Scientist: The target is OsmE from Pseudomonadaceae, annotated as a DNA-binding transcriptional activator, and the binder is an antibody Fv.

The target sequence: MFKRALYPLAAVLLLAGCASNVQNPVDRITYRDEPLVRDVEEGMTQERVLAIGGEPSSAGARTAAPGLCHDYILSRDGKQQPYYVSFDASGRVDGKGFLTCRQLEENQRNQRR

The starting design: VH: QVQLVQSGAEVKKPGASVKVSCKASGYTFTDYQINWVRQAPRQGLEWMGMIFPYNGETRYAQKFKDRVTMTRDTSTSTVYMELSSLRSEDTAVYYCARMPLFALSADSKDYWGQGTLVTVSS VL: DIVMTQTPLSLSVTPGQPASISCRSSESLLKYYDISFLYWYLHKPGQPPQLLIYLASKRYSGVPDRFSGSGSGTDFTLKISRVEAEDVGVYYCMQAPKQPITFGGGTKVEIK

In silico complex, binder last:
């Protein structure tokens, strides 16, 4: 089960195919007060996400799933961190995390293989 | 069904203020922004500003920013537009609208209030 | 502010004939996905504005297929393949979401 396999499974998956993009788990702590990290929830409309975090730095149509993905750049203490918000075909949030949209798309394609 | 219902016509003197209400129904009030657009007689459409009912944040056109205040009441699903220091040039029909301004806007629908005539005369 | 320039200012059309309205923006309206954030409204006296076309070329729900929008970047066109009596009114282009949202000056369409 996943709990028993925590330690080496990521390494096996990376060696068997394309490298998966990995989020730094400390980023959830470092950026926890950023509005996008704190307030964006699954099911939100684009309008609400834009009210929370403003215009994305870039955005594009998704290819591994229907919908859109917004790229943001979070700033904290002079450091910058990519953050994505993805939307399903109806324009509602279906994911967020400390990757670029490109990195998310790569991970999702690798998972479908 | 989605509706935006505005308060009734008003007659004001120069220098007064007017507060127009726009009550939303038929959808999740906090999911969508509300824009205010006016049309003066024999003139085109003019955007005044908008409000995000989710958090109450506003953005105003520069022309109005010193005289307009937009607010909302989430308990009644109502937005308000208040315009102060009225002049005769402010005579217009004022509209509230929910417009599909984003690439995927959740339902891509356009809804307008019926309009509120504000007449400013001495 | 993005200035939206419409031509012509008015148009008198024989019923059943085509009409074409031009809109030019002072800046590119392209945003993410190579989509131009350009909208066409019809405004009739006593009624709220009615959306015809959104995102430059997408026909709004319930709008007859005789209406079409085209163009990208800074130059846009609304075409009515066969003008009917109910098409009379003032047509506006609008750009968004660049704030302030701005409209063109309008094009009045009349039947001869």
């Amino acid at each position: 089960m996943f709990k028993r396999a925590l330690y080496p499974l990521a390494a096996v998956l990376l060696l068997a195919g394309c490298a998966s993009n990995v989020q730094n788990p400390v980023d959830r702590i470092t950026y926890r007060d950023e509005p996008l990290v704190r307030d964006v929830e699954e099911g939100m409309t684009q309008e609400r996400v834009l009210a929370i975090g403003g215009e994305p730095s870039s955005a594009g149509a998704r290819t591994a799933a229907p919908g859109l993905c917004h790229d943001y750049i979070l700033s904290r203490d002079g450091k910058q961190q990519p953050y994505y918000v993805s939307f399903d075909a109806s324009g509602r949030v279906d994911g967020k995390g400390f990757l670029t949209c490109r990195q998310l798309e790569e991970n999702q394609r690798n998972q479908r293989r | 069904q989605v509706q935006l219902v505005q308060s009734g016509a008003e007659v004001k003197k120069p220098g007064a203020s007017v507060k127009v209400s726009c009550k939303a129904s038929g959808y999740t009030f906090t999911d969508y922004q509300i824009n205010w657009v006016r049309q003066a007689p024999r003139q085109g459409l003019e955007w005044m500003g908008m409000i995000f009912p989710y958090n109450g944040e506003t953005r105003y056109a520069q022309k109005f920013k010193d005289r307009v205040t937009m607010t909302r009441d989430t308990s009644t699903s109502t937005v308000y537009m208040e315009l102060s220091s009225l002049r005769s040039e402010d005579t217009a029909v004022y509209y509230c609208a929910r417009m599909p301004l984003f690439a995927l806007s959740a339902d891509s629908k356009d809804y307008w209030g019926q309009g509120t005539l504000v007449t400013v005369s001495s | 502010d993005i200035v939206m320039t419409q031509t012509p200012l008015s148009l008198s059309v024989t019923p059943g004939q085509p009409a074409s309205i031009s809109c030019r923006s002072s800046e590119s309206l392209l945003k993410y996905y190579d989509i131009s954030f350009l909208y066409w409204y019809l405004h009739k006296p006593g009624q709220p504005p009615q959306l015809l076309i959104y995102l430059a070329s997408k026909r709004y729900s319930g709008v007859p297929d005789r209406f079409s929008g085209s163009g990208s970047g800074t130059d846009f066109t609304l075409k009515i393949s066969r003008v009917e009596a109910e098409d009379v009114g003032v047509y506006y282009c609008m750009q968004a979401p660049k704030q302030p949202i701005t409209f063109g000056g309008g094009t009045k369409v009349e039947i001869k």

Where do they meet?

Colleague: The heavy chain, HC, covers the target's helix around Gln46 to Ile52. The light chain, LC, uses CDR-L1 to reach the following loop and strand, Glu55 to Ala61. Numbering is sequential along each chain. Every structure and outcome here is computed, with nothing measured.

Scientist: The start is our working design. What does HC p.Ala103Ser do, where the CDR-H3 alanine just grazes target Gln46?

Colleague: The modelled interaction gets much weaker, and the antibody can't be placed reliably. A hydroxyl may be hard to accommodate there, but there are no dependable contacts to explain the result.

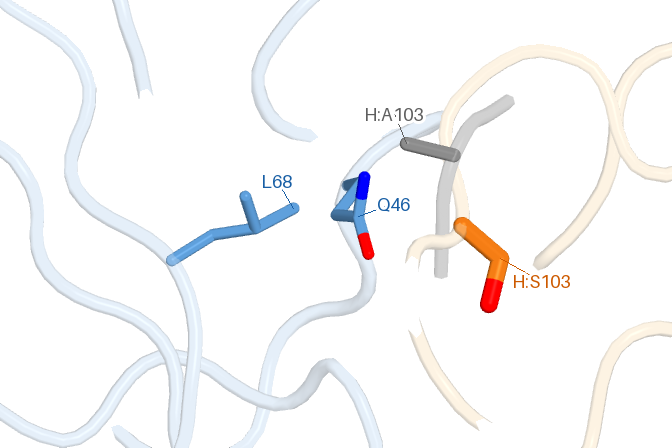
HC p.Ala103Ser near target Gln46 and Leu68, with the old side chain gray, the new one orange and target residues blue. Dashes in these pictures mark polar contacts in a single prediction; only those that persist from model to model count as bonds in the text.

Scientist: In CDR-H2, HC Glu57 only brushes target Ala51. What about p.Glu57Lys?

Colleague: That strengthens the modelled interaction and becomes the working design. The lysine hydrogen-bonds to the Ala51 backbone, as HC Asn55 now does, and HC Phe52 settles against target Leu50. Carbonyls near a helix's end are often free to accept hydrogen bonds, which probably favors lysine over glutamate.

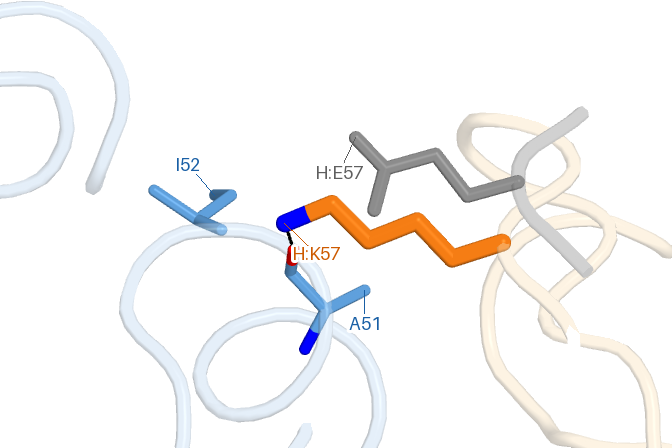
HC p.Glu57Lys beside target Ala51 and Ile52.

Scientist: HC Asp31 in CDR-H1 rests on target Thr45, with a backbone hydrogen bond, and forms salt bridges to Arg48 and Arg92. How does p.Asp31Asn fare?

Colleague: The modelled interaction is far weaker, with no trustworthy pose. Asparagine is similar in size but neutral, so those arginines likely need a negative partner.

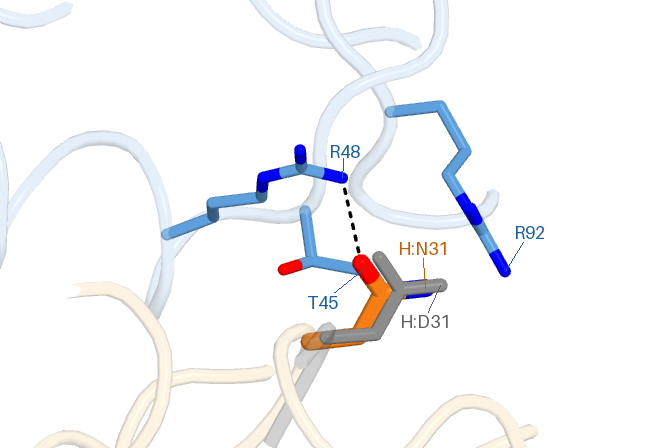
HC p.Asp31Asn with target Thr45, Arg48 and Arg92.

Scientist: And LC p.Tyr32Ile? That CDR-L1 tyrosine lies against target Ala59.

Colleague: It gives a stronger modelled interaction, so it joins HC Lys57 in the working design. Isoleucine contacts target Glu55, Pro56 and Ser58, and its backbone hydrogen-bonds to that of Ala59. LC Tyr33 gains contact with target Pro56 and a hydrogen bond to His70, while HC Gln33 gains a backbone hydrogen bond with target Glu47. The smaller side chain may let the loop sit closer to the strand.

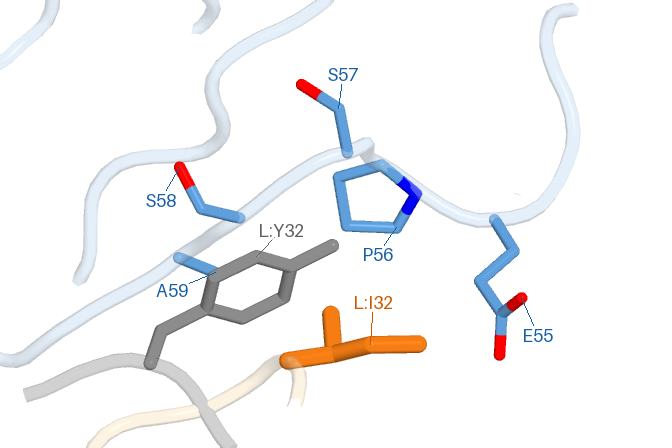
LC p.Tyr32Ile along target Glu55 to Ala59, with the old binder laid onto the new pose.

Scientist: HC Thr30 in CDR-H1 hydrogen-bonds to target Arg48 through both backbone and side chain. What happens with p.Thr30Asp?

Colleague: The modelled interaction stays about the same, and threonine is kept. Aspartate hardly reaches Arg48, while LC Asp34 picks up contact with target Gly60. That contact, or general charge attraction, might offset the lost bonds.

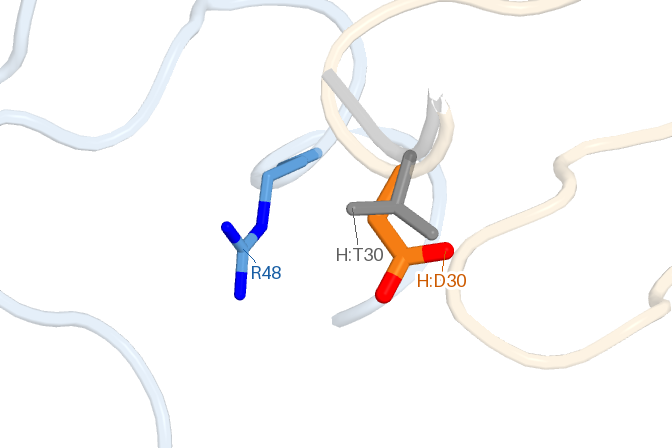
HC p.Thr30Asp beside target Arg48.

Scientist: What about HC p.Asn55Arg, at the CDR-H2 asparagine bonded to the backbone of target Ala51?

Colleague: This variant weakens the modelled interaction sharply. Arginine forms a salt bridge with target Asp39 instead. HC Gln33 and LC Asp34 lose hydrogen bonds with target Glu47 and Ala61 respectively, and LC Tyr33 leaves target Pro56. The new charge pair apparently can't replace a short link to the helix.

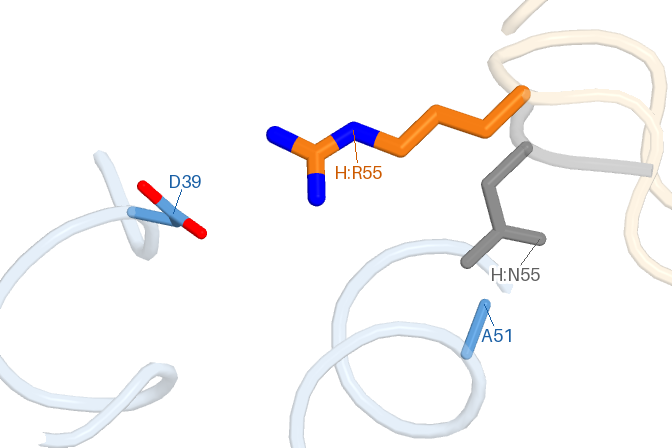
HC p.Asn55Arg with target Asp39 and Ala51.

Scientist: HC Leu101 in CDR-H3 makes only glancing contact with target Glu47. What does p.Leu101Asn give?

Colleague: A weaker modelled interaction. Asparagine sits more fully against Glu47, and LC Lys98 gains a salt bridge to target Glu55, but HC Gln33 loses its backbone bond with Glu47. That loss, or the cost of shielding a polar amide from water, may outweigh the gains.

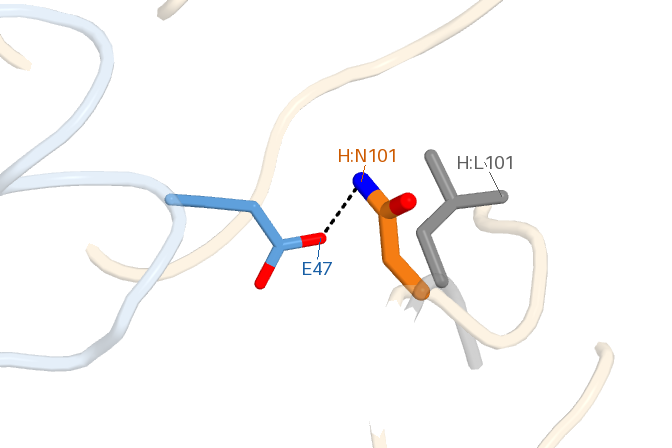
HC p.Leu101Asn beside target Glu47.

Scientist: In CDR-H2, HC Tyr54 lies across target Arg48 and Ile52. How about p.Tyr54Thr?

Colleague: The modelled interaction weakens. Threonine only skims Arg48, and is probably too short to cover the helix surface as the ring does.

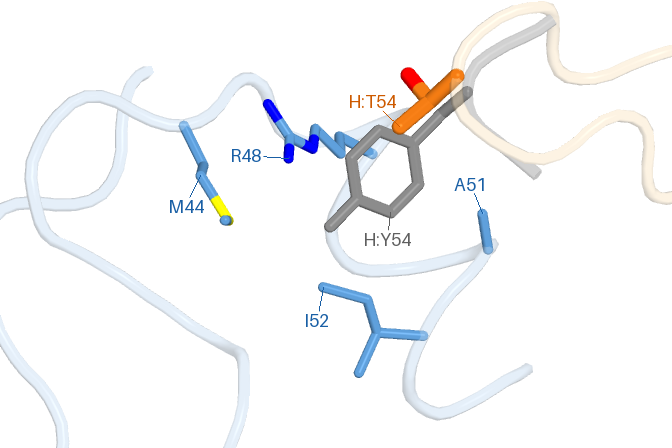
HC p.Tyr54Thr with target Met44, Arg48, Ala51 and Ile52.

Scientist: LC Tyr33 in CDR-L1 nestles against target Pro56, Ala59 and His70, and hydrogen-bonds to that histidine. What follows from p.Tyr33Ile?

Colleague: The modelled interaction becomes much weaker. Isoleucine finds no lasting contact, and the pose moves. LC Ile32 loses target Pro56 and its backbone pairing with Ala59, and HC Gln33 loses its bond with target Glu47. The tyrosine seems to help position the whole loop.

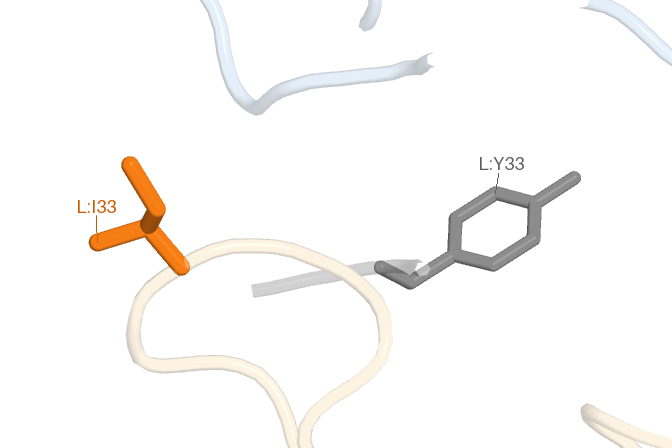
LC p.Tyr33Ile, with the old binder laid onto the new pose.

Scientist: And HC p.Met99Thr, where the CDR-H3 methionine scarcely meets target Glu47?

Colleague: Here the modelled interaction gets weaker. Threonine's contact is just as marginal. LC Asp34 gains contact with target Gly60, but the bond between HC Gln33 and target Glu47 goes. Direct contacts explain little, so methionine may be supporting the loops from within.

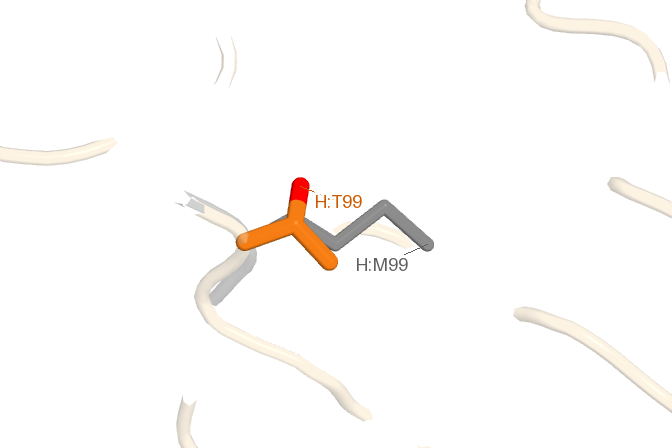
A close-up of HC p.Met99Thr.

Scientist: Back at LC Tyr33, against target Pro56, Ala59 and His70, what does p.Tyr33Ala do?

Colleague: It greatly weakens the modelled interaction. Alanine just brushes target Ala61, and the antibody shifts. HC Gln33 and Phe102 gain packing against target Glu47, but the same neighboring contacts disappear as with isoleucine. Neither a small nor a branched aliphatic side chain appears to stand in for this ring.

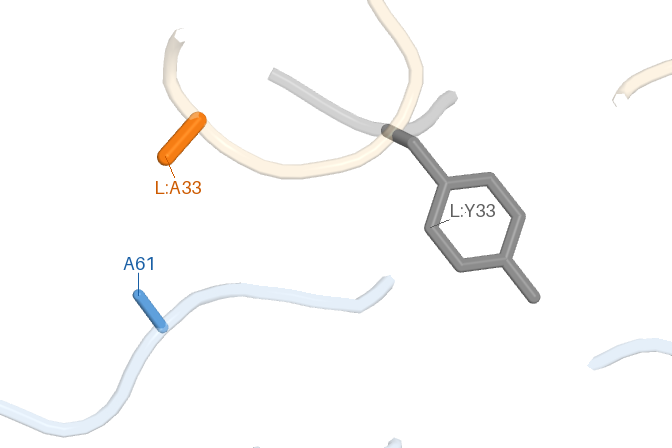
LC p.Tyr33Ala near target Ala61, with the old binder laid onto the new pose.

Scientist: HC Gln33 in CDR-H1 has that backbone hydrogen bond with target Glu47. What about p.Gln33Ser?

Colleague: The modelled interaction gets stronger, and the swap enters the working design. Serine keeps the backbone bond and adds a side-chain bond to Glu47. HC Asn55 also packs against target Ala51, although HC Tyr32 loses contact with target Glu47 and LC Tyr33 loses its bond to target His70. The short side chain plausibly puts its hydroxyl at a good distance from the carboxylate.

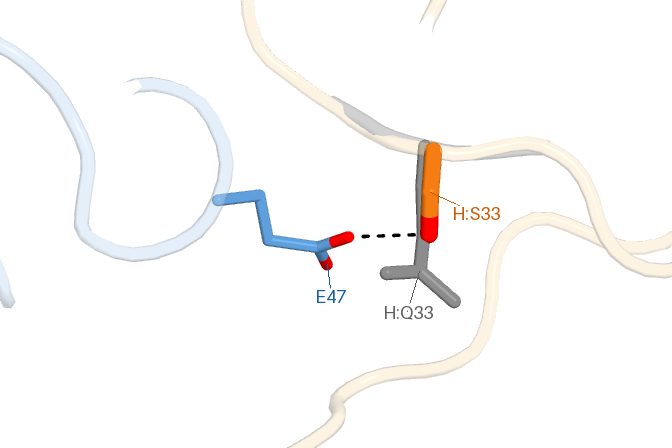
HC p.Gln33Ser beside target Glu47.

Scientist: So HC Asn55 now both touches target Ala51 and bonds to its backbone. How does p.Asn55His compare?

Colleague: Its modelled interaction is far weaker. Histidine merely grazes target Ile52. HC Thr30 loses its bonds to target Arg48, and HC Phe52 leaves target Leu50, though LC Tyr33 regains target His70. Histidine can donate a hydrogen bond, but presumably not with the geometry needed here.

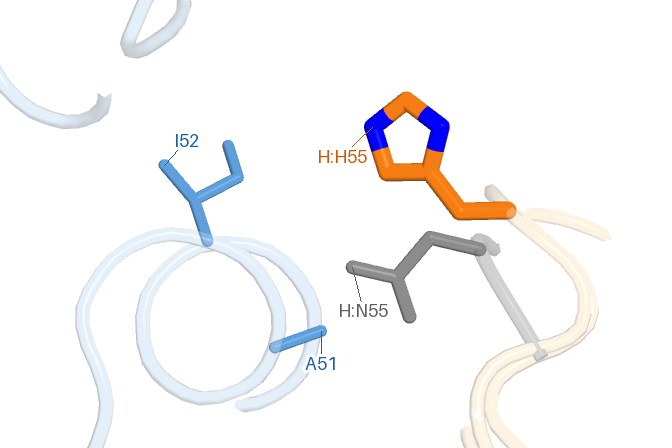
HC p.Asn55His with target Ala51 and Ile52.

Scientist: HC Phe102 in CDR-H3 leans on target Leu50 and has a backbone hydrogen bond with Gln46. And p.Phe102Trp?

Colleague: The modelled interaction is essentially unchanged, so phenylalanine stays. Tryptophan keeps both contacts and also reaches target Glu47. LC Ile35 gains target Gly60, while LC Ile32 loses target Ser58. Either ring seems sufficient to cover Leu50.

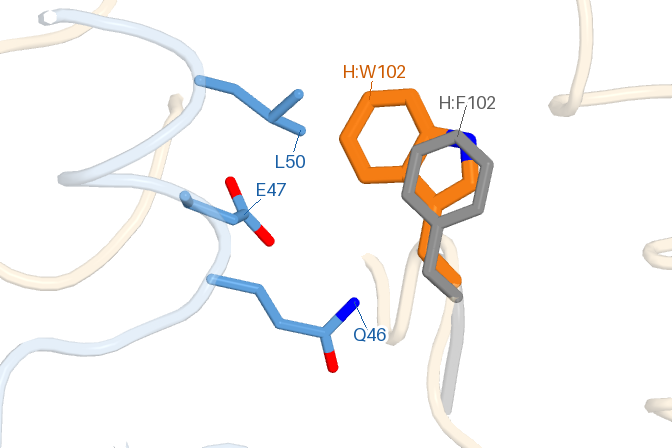
HC p.Phe102Trp with target Gln46, Glu47 and Leu50.

Scientist: What of HC p.Asn55Val, again replacing the amide bonded to target Ala51?

Colleague: Valine makes the modelled interaction much weaker. It holds no consistent contact, and HC Thr30 and Phe52 suffer the same losses as with histidine. Arginine, histidine and valine all give up this position's bond to the Ala51 backbone, suggesting a shared cause.

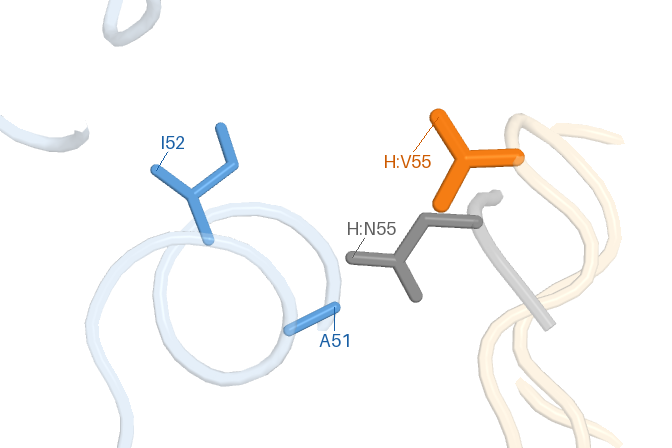
HC p.Asn55Val with target Ala51 and Ile52.

Scientist: Which design comes out best overall?

Colleague: The one carrying HC p.Gln33Ser/p.Glu57Lys and LC p.Tyr32Ile. Its modelled interaction is far stronger than the start's, and its interface is predicted with confidence.

Its sequence: VH: QVQLVQSGAEVKKPGASVKVSCKASGYTFTDYSINWVRQAPRQGLEWMGMIFPYNGKTRYAQKFKDRVTMTRDTSTSTVYMELSSLRSEDTAVYYCARMPLFALSADSKDYWGQGTLVTVSS VL: DIVMTQTPLSLSVTPGQPASISCRSSESLLKIYDISFLYWYLHKPGQPPQLLIYLASKRYSGVPDRFSGSGSGTDFTLKISRVEAEDVGVYYCMQAPKQPITFGGGTKVEIK

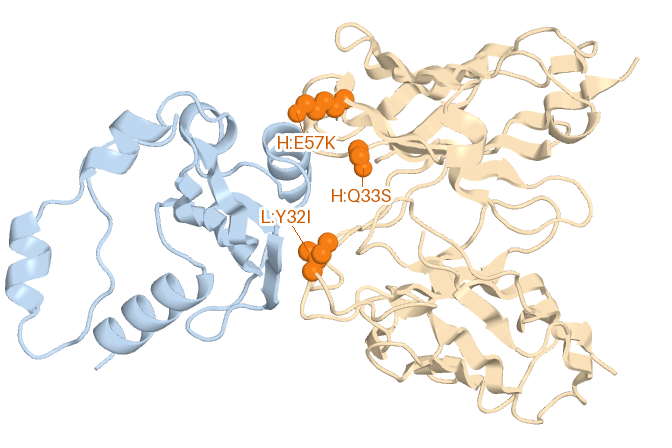
The whole final complex, with the target pale blue, the binder pale orange and side chains that differ from the start as orange spheres.

Scientist: What does this target want from a binder, then?

Colleague: Along the helix, the predictions favor well-placed polar groups. That means a negative charge at HC 31 for target Arg48 and Arg92, and a small hydroxyl side chain at HC 33 for target Glu47. Asparagine at HC 55 and lysine at HC 57 supply hydrogen bonds to the target's Ala51 backbone. Aromatic rings at HC 52, 54 and 102 cover the helix surface, with phenylalanine or tryptophan serving at 102.

Along the strand, they favor isoleucine at LC 32, with its backbone paired to target Ala59, and tyrosine at LC 33 over target Pro56 and Ala59.

They argue against neutralizing HC Asp31, replacing HC Asn55, shrinking HC Tyr54 or LC Tyr33, or making HC Met99, Leu101 or Ala103 polar, however little those CDR-H3 residues touch the target.